# Mutating an antibody Fv against a phage head-tail connector protein

The target was the phage gp6-like head-tail connector protein.

Target sequence: MYITLEQAKKHLLVDEDFRADDMYILDLIAVAEDSVSKHLDIALDELEVGGTLPPAIIHAMLLMIGNLYANREPVSYGTVVKIPYSYEYLIGLYRKYTIK

Starting heavy chain (HC) and light chain (LC), each numbered sequentially: VH: DVQLQESGPSLVKPSQTLSLTCSVTGDSITSDEWSWIRKFPGNRLEYMGYVDYSGKAEYNPSLKSRISITRDTSKNQYYLDLNSVTTEDTATYYCANYYGDYWGQGTLVTVSA VL: DIVLTQSPATLSVTPGNSVSLSCRASQSISYGLHWYQQKSHESPRLLIKYADEPESGIPSRFRGRGRGTRFRLSINSVETEDFGMYFCQQISGSPYTFGGGTKLEIK

The predicted pose of the binder on its target:
Amino acid sequence: MYITLEQAKKHLLVDEDFRADDMYILDLIAVAEDSVSKHLDIALDELEVGGTLPPAIIHAMLLMIGNLYANREPVSYGTVVKIPYSYEYLIGLYRKYTIK
Amino acid sequence: DVQLQESGPSLVKPSQTLSLTCSVTGDSITSDEWSWIRKFPGNRLEYMGYVDYSGKAEYNPSLKSRISITRDTSKNQYYLDLNSVTTEDTATYYCANYYGDYWGQGTLVTVSA
Amino acid sequence: DIVLTQSPATLSVTPGNSVSLSCRASQSISYGLHWYQQKSHESPRLLIKYADEPESGIPSRFRGRGRGTRFRLSINSVETEDFGMYFCQQISGSPYTFGGGTKLEIK
């Protein structure tokens, strides 16, 4: 995974030894990965630079994880979630200019 | 420094209750969640259930009519009771924390007439 | 119950060579997979948690990857102490089932 559980916990201000939310946070990481891939219509491994993703993409994923964790909303296909404008800006830097 | 040790009988007769104790040292039993896992002859592992931070248990549905997992915070121990055993319950029984970081050494329990 | 299928059942390897072990889940489990090593007469030892995070003190030659239904454990340059059983466990949904195991043995 492109964001480790440790990185996500640091962003969320969750102690490393608090493990009760680990699977939930891992599910949010997976949602962020899928959301970026779907928004950009690209497999994430095609965005890799040196085995990781561009910093803007990483930060956009962390913003999504933080928003979802703070609200504890269920995440599923088709769920409408209010996303920070900064997320849309960062993803937009990598968006292909094609009609979808 | 967290250590787990299983204790209990190595031989149990069919139809009896198998009762095991896991003794935890190096940390408080209330700071984690605690599991029982067994390994059958032939290297098949089965997750039996666990007891959570609050003392509430969750069981493998295949066992839930026969299994009880409880804890005693004053003794820093948790327990497995498996009722109405048969020879199919012969296995090595392990205690472990919920997250799989710590395991006991395992105890072989044979169910035989 | 979520079924985990490990393959191959037995893997013979000469020390120094690299191997890859497979675990497949009957439904998506996200990153909810652990890998264990169990040597003869020992308790299981957690190697990799959450599909790709090494447990503390695990040699760097062990690497996990995967998400969803397909998972792999890689061992680069197998050492003699690595021989034994390897099990995957899913932790996505109770009961937290185990795979049938892969035996890693000397060729």

All structures and binding effects here were computed, and none was tested by experiment.

1. Predicted binding after LC S30->I/Y31->R was sharply reduced. LC Y31, in CDR-L1, had rested against target M1, A30 and E33 and hydrogen-bonded to E33, while LC S30 grazed target L26, D27 and A30. The mutant could not be placed reliably on the target, so its contacts were unknown. Losing the tyrosine was a plausible cause, but the two mutations were not separated. The starting sequence remained the working design.

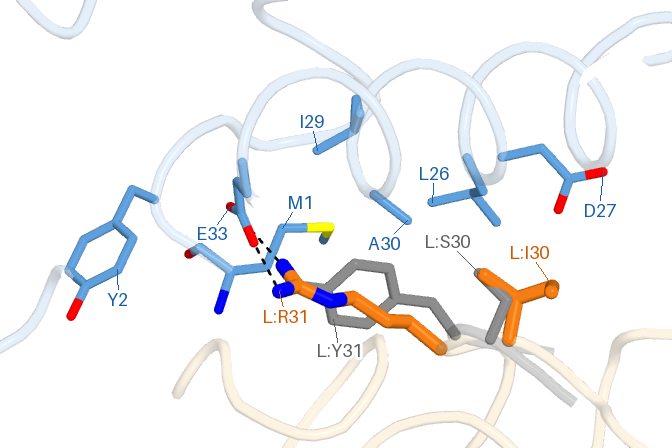
LC S30->I/Y31->R, with old side chains in gray, new ones in orange, and target residues including M1, D27, A30 and E33 in blue. Only one of the repeated predictions is pictured each time, with dashes for its possible hydrogen bonds; the discussion ignores those that don't recur across predictions.

2. Bearing HC Y98->R, the binder was predicted to bind with about the same strength. Neither side chain at this CDR-H3 position kept a steady contact with the target. The neighboring HC Y99 gained a hydrogen bond to the backbone of target R19, without evident benefit, and the mutation was dropped.

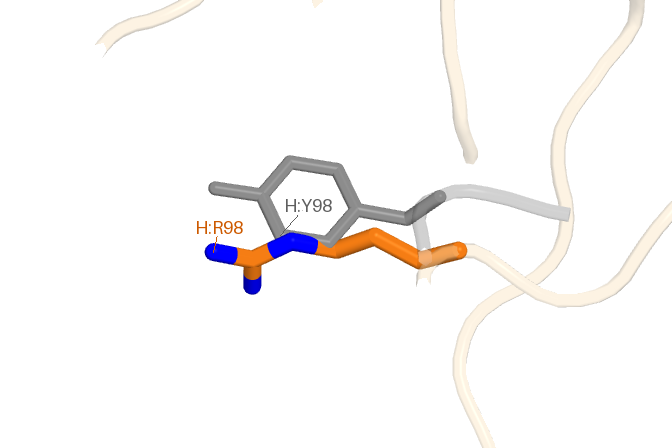
HC Y98->R, with no target residue near enough to draw.

3. In a word, the prediction for LC K49->L was neutral. This framework lysine had held its positive charge near that of target R19, whereas leucine only brushed the arginine. Removing a like charge can help, but here the repulsion was probably mild. LC K49 stayed.

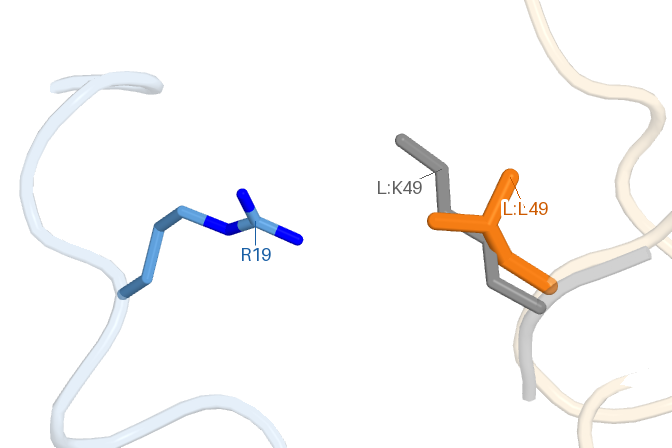
LC K49->L beside target R19.

4. The thing to know about HC D101->K was that it left predicted binding essentially alone. The charge reversal in CDR-H3 broke a salt bridge to target R19, and the lysine found no lasting partner. LC Y50 also lost its packing against target D22. However, HC D32 now paired with target R19 and HC Y98 leaned against it, which may have offset the losses. The working design was unchanged.

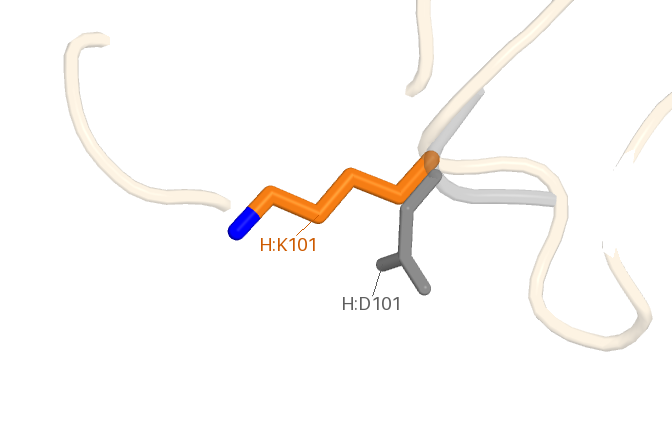
HC D101->K, with the old binder laid onto the new pose and no target residue close enough to show.

5. For LC S92->R/P95->I, predicted binding was higher. In CDR-L3, LC S92 had only skimmed target M23, but the longer, positive arginine formed a salt bridge with target D27. LC position 95 made no steady contact before or after, and LC Y50 stopped packing against target D22. The new bridge was the likeliest explanation, although this mutant did not isolate it. Both mutations entered the working design.

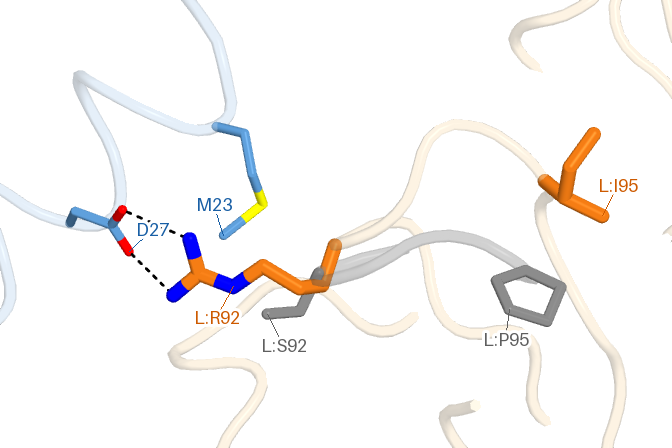
LC S92->R/P95->I with target M23 and D27.

6. Modeled binding after HC Y99->H/LC Y31->H fell steeply. HC Y99, in CDR-H3, had lain against target R19, and LC Y31 against target M1, A30 and E33, with a hydrogen bond to E33. The smaller, more polar histidine may have covered these surfaces poorly, but no dependable pose emerged to show which mutation mattered. Neither was kept.

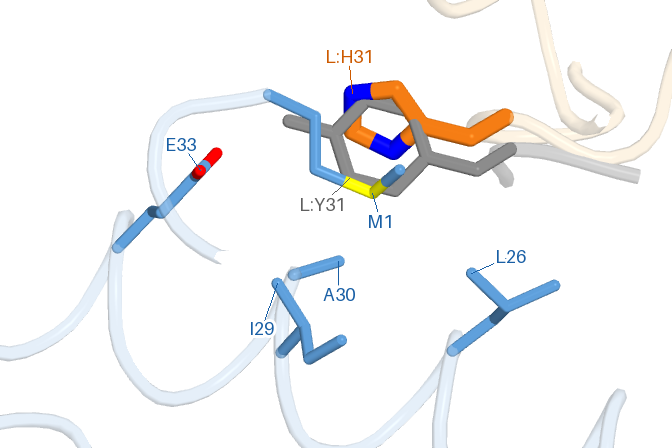
LC Y31->H with target M1, L26, I29, A30 and E33.

7. Carrying HC Y53->R/D101->E, the binder was expected to bind more strongly. In CDR-H2, arginine made glancing contact with target D17, where tyrosine had had no steady partner. HC E101 preserved the salt bridge to target R19, while LC Y50 lost its hydrogen bond to target D22. Attraction to the acidic D17 or the longer reach of glutamate might have helped, but the contacts did not clearly explain the gain. Both mutations were carried forward.

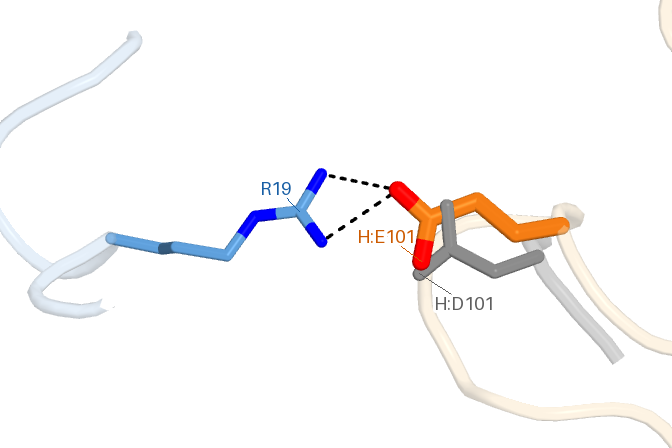
HC D101->E beside target R19.

8. Summed up briefly, the prediction for LC G32->S/R92->L was far worse. LC R92 had packed against target M23 and paired with target D27, a salt bridge that leucine cannot make. LC G32, in CDR-L1, had lightly touched target M23, so a serine there might have crowded the interface. Both explanations remained guesses, because the mutant had no trustworthy pose. It was discarded.

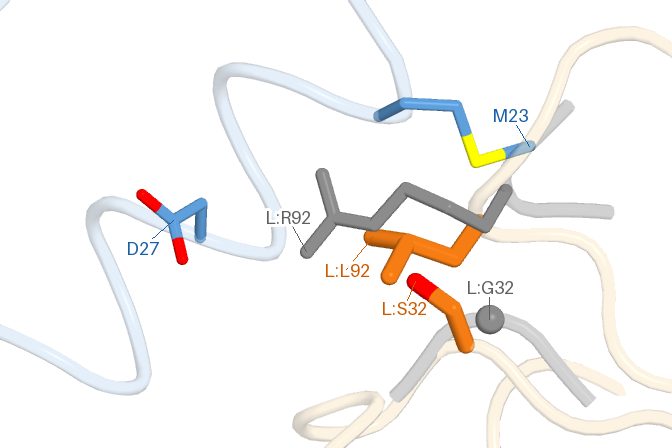
LC G32->S/R92->L with target M23 and D27.

9. The main point about HC Y99->W/LC D52->M was that it weakened the modeled interaction. Tryptophan rested against target R19, as tyrosine had. In CDR-L2, methionine still packed against target M1 but lost the aspartate's hydrogen bond to that residue's backbone. LC Y50 regained its hydrogen bond to target D22, evidently without making up the difference. The lost backbone bond may have been responsible, though the bulkier tryptophan could not be excluded. The working design stood.

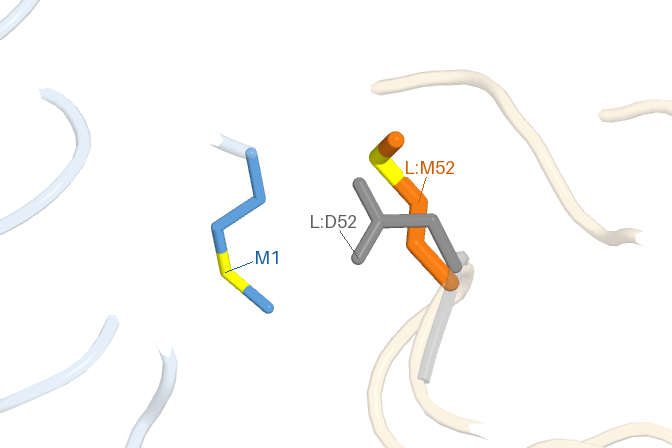
LC D52->M beside target M1.

10. For LC S30->T, computed binding was higher. In the working design, this serine had hydrogen-bonded to target D27. Threonine kept that bond and added packing against target D27 and A30. Its extra methyl group probably filled a little space along the helix while the hydroxyl went on serving as a polar partner. The mutation was adopted.

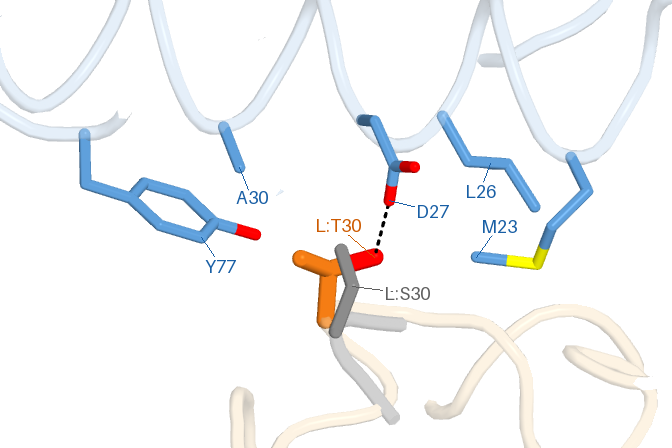
LC S30->T with target residues including L26, D27 and A30.

11. Predicted binding after HC Y98->R, now made in the updated working design, was roughly unchanged. Again, neither tyrosine nor arginine engaged the target steadily, suggesting that this side chain contributed little in either setting. HC Y98 was retained.

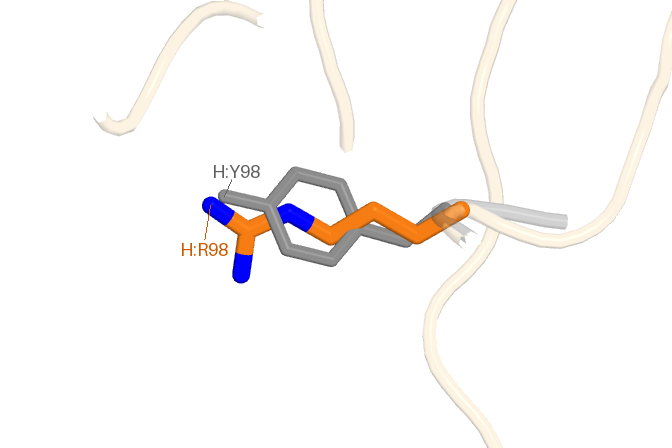
HC Y98->R, with no target residue within drawing range.

12. With LC R92->V, the binder was predicted to bind much less strongly. The short, uncharged valine lost the salt bridge to target D27 and only grazed target M23, against which arginine had packed. LC I91 picked up packing with target M23, but LC T30 lost its packing against target D27 and A30. This single mutation isolated the value of the arginine, which seemed to supply both charge pairing and support for nearby contacts. LC R92 stayed.

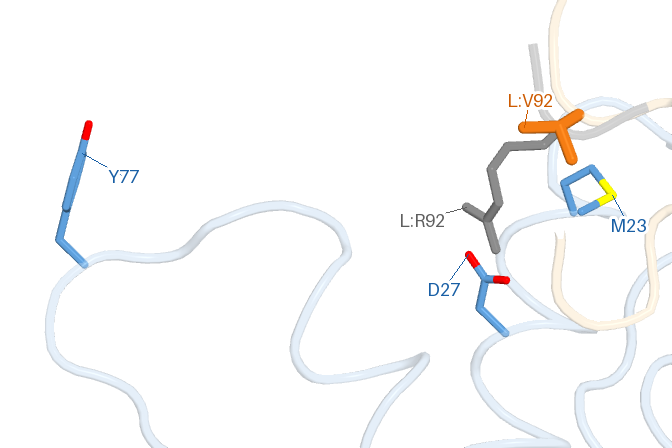
LC R92->V with target M23, D27 and Y77.

13. In short, HC R53->Y/LC Y50->M was predicted to be far worse. Restoring HC Y53 removed the faint contact with target D17. In CDR-L2, LC Y50 had spanned target M1, L5 and L26, whereas methionine reached only L5 and L26. A broad ring may suit this hydrophobic patch better than a flexible chain, but the HC reversion could also have contributed. Neither mutation was taken forward.

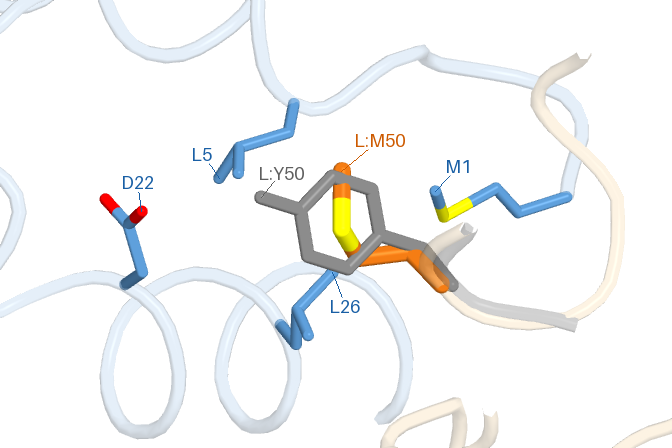
LC Y50->M with target M1, L5, D22 and L26.

14. What stood out about LC Y31->V was that it greatly weakened the predicted interaction. Valine still met target M1 and L26 but lost the packing against target A30 and E33 and the hydrogen bond to E33. Next door, LC T30 lost its hydrogen bond to target D27 and its packing along the helix. A small hydrophobic side chain apparently could not replace the tyrosine's reach and hydroxyl, and the mutant was set aside.

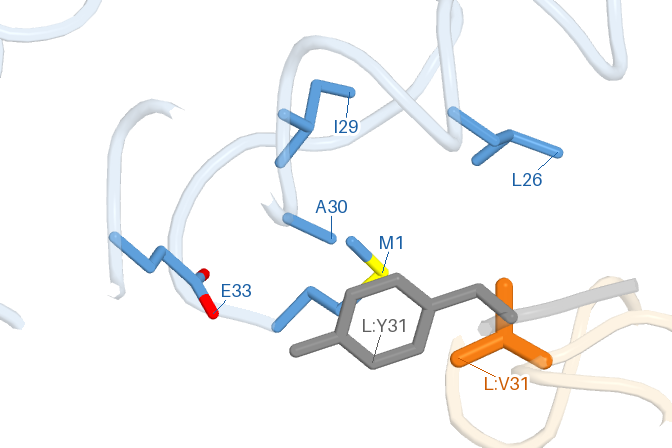
LC Y31->V with target M1, L26, I29, A30 and E33.

15. For LC Y31->R alone, predicted binding was much lower. Arginine hydrogen-bonded to the backbone of target I3 and stayed against target L26, but gave up the contacts with target M1, A30 and E33. LC T30 lost its packing against target D27 and A30, as did framework LC R67 against A30. Length and hydrogen bonding thus seemed insufficient without the tyrosine's particular shape, and LC Y31 was kept.

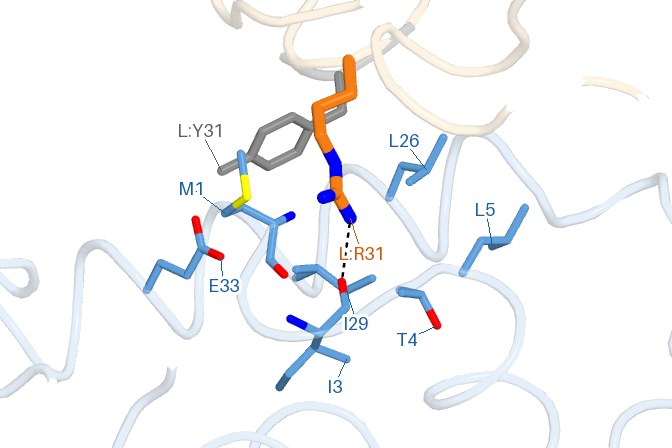
LC Y31->R with target residues including M1, I3, L26 and E33.

The best design was mutant 10, which combined HC Y53->R/D101->E with LC S30->T/S92->R/P95->I. It was predicted to bind far better than the starting sequence, with moderate confidence in its modeled interface.

Final sequence: VH: DVQLQESGPSLVKPSQTLSLTCSVTGDSITSDEWSWIRKFPGNRLEYMGYVDRSGKAEYNPSLKSRISITRDTSKNQYYLDLNSVTTEDTATYYCANYYGEYWGQGTLVTVSA VL: DIVLTQSPATLSVTPGNSVSLSCRASQSITYGLHWYQQKSHESPRLLIKYADEPESGIPSRFRGRGRGTRFRLSINSVETEDFGMYFCQQIRGSIYTFGGGTKLEIK

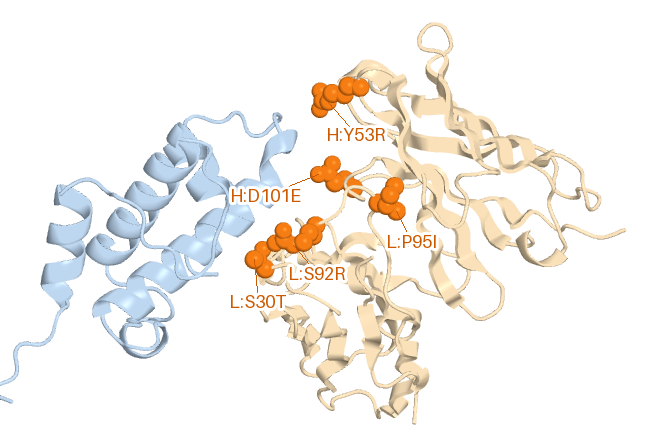
The whole final complex, with the target in pale blue, the binder in pale orange, and side chains that differ from the start as orange spheres.

Against this target, the predictions favored an interface carried mainly by LC, with aromatic packing surrounded by complementary charges. LC Y31 covered target M1, L26, A30 and E33 and hydrogen-bonded to E33, while LC Y50 covered target M1, L5 and L26. The target's acidic helical face suited long, positive side chains, with LC R92 at target D27 and LC R67 at target E33 and D34, although LC R67 was never varied. At LC position 30, threonine offered both a hydroxyl and extra packing. LC D52 and E53 hydrogen-bonded to the target backbone at M1 and L5, respectively, and HC met target R19 with an aromatic ring at Y99 and an acid at E101.

The predictions argued most clearly against replacing LC Y31 or trading LC R92 for a shorter hydrophobic residue. Mutations at LC G32, Y50 and D52 and at HC Y99 also warranted caution, though they were tried only in pairs. Changing the charge at LC K49 or HC Y98, or reversing it at HC D101, brought no predicted gain.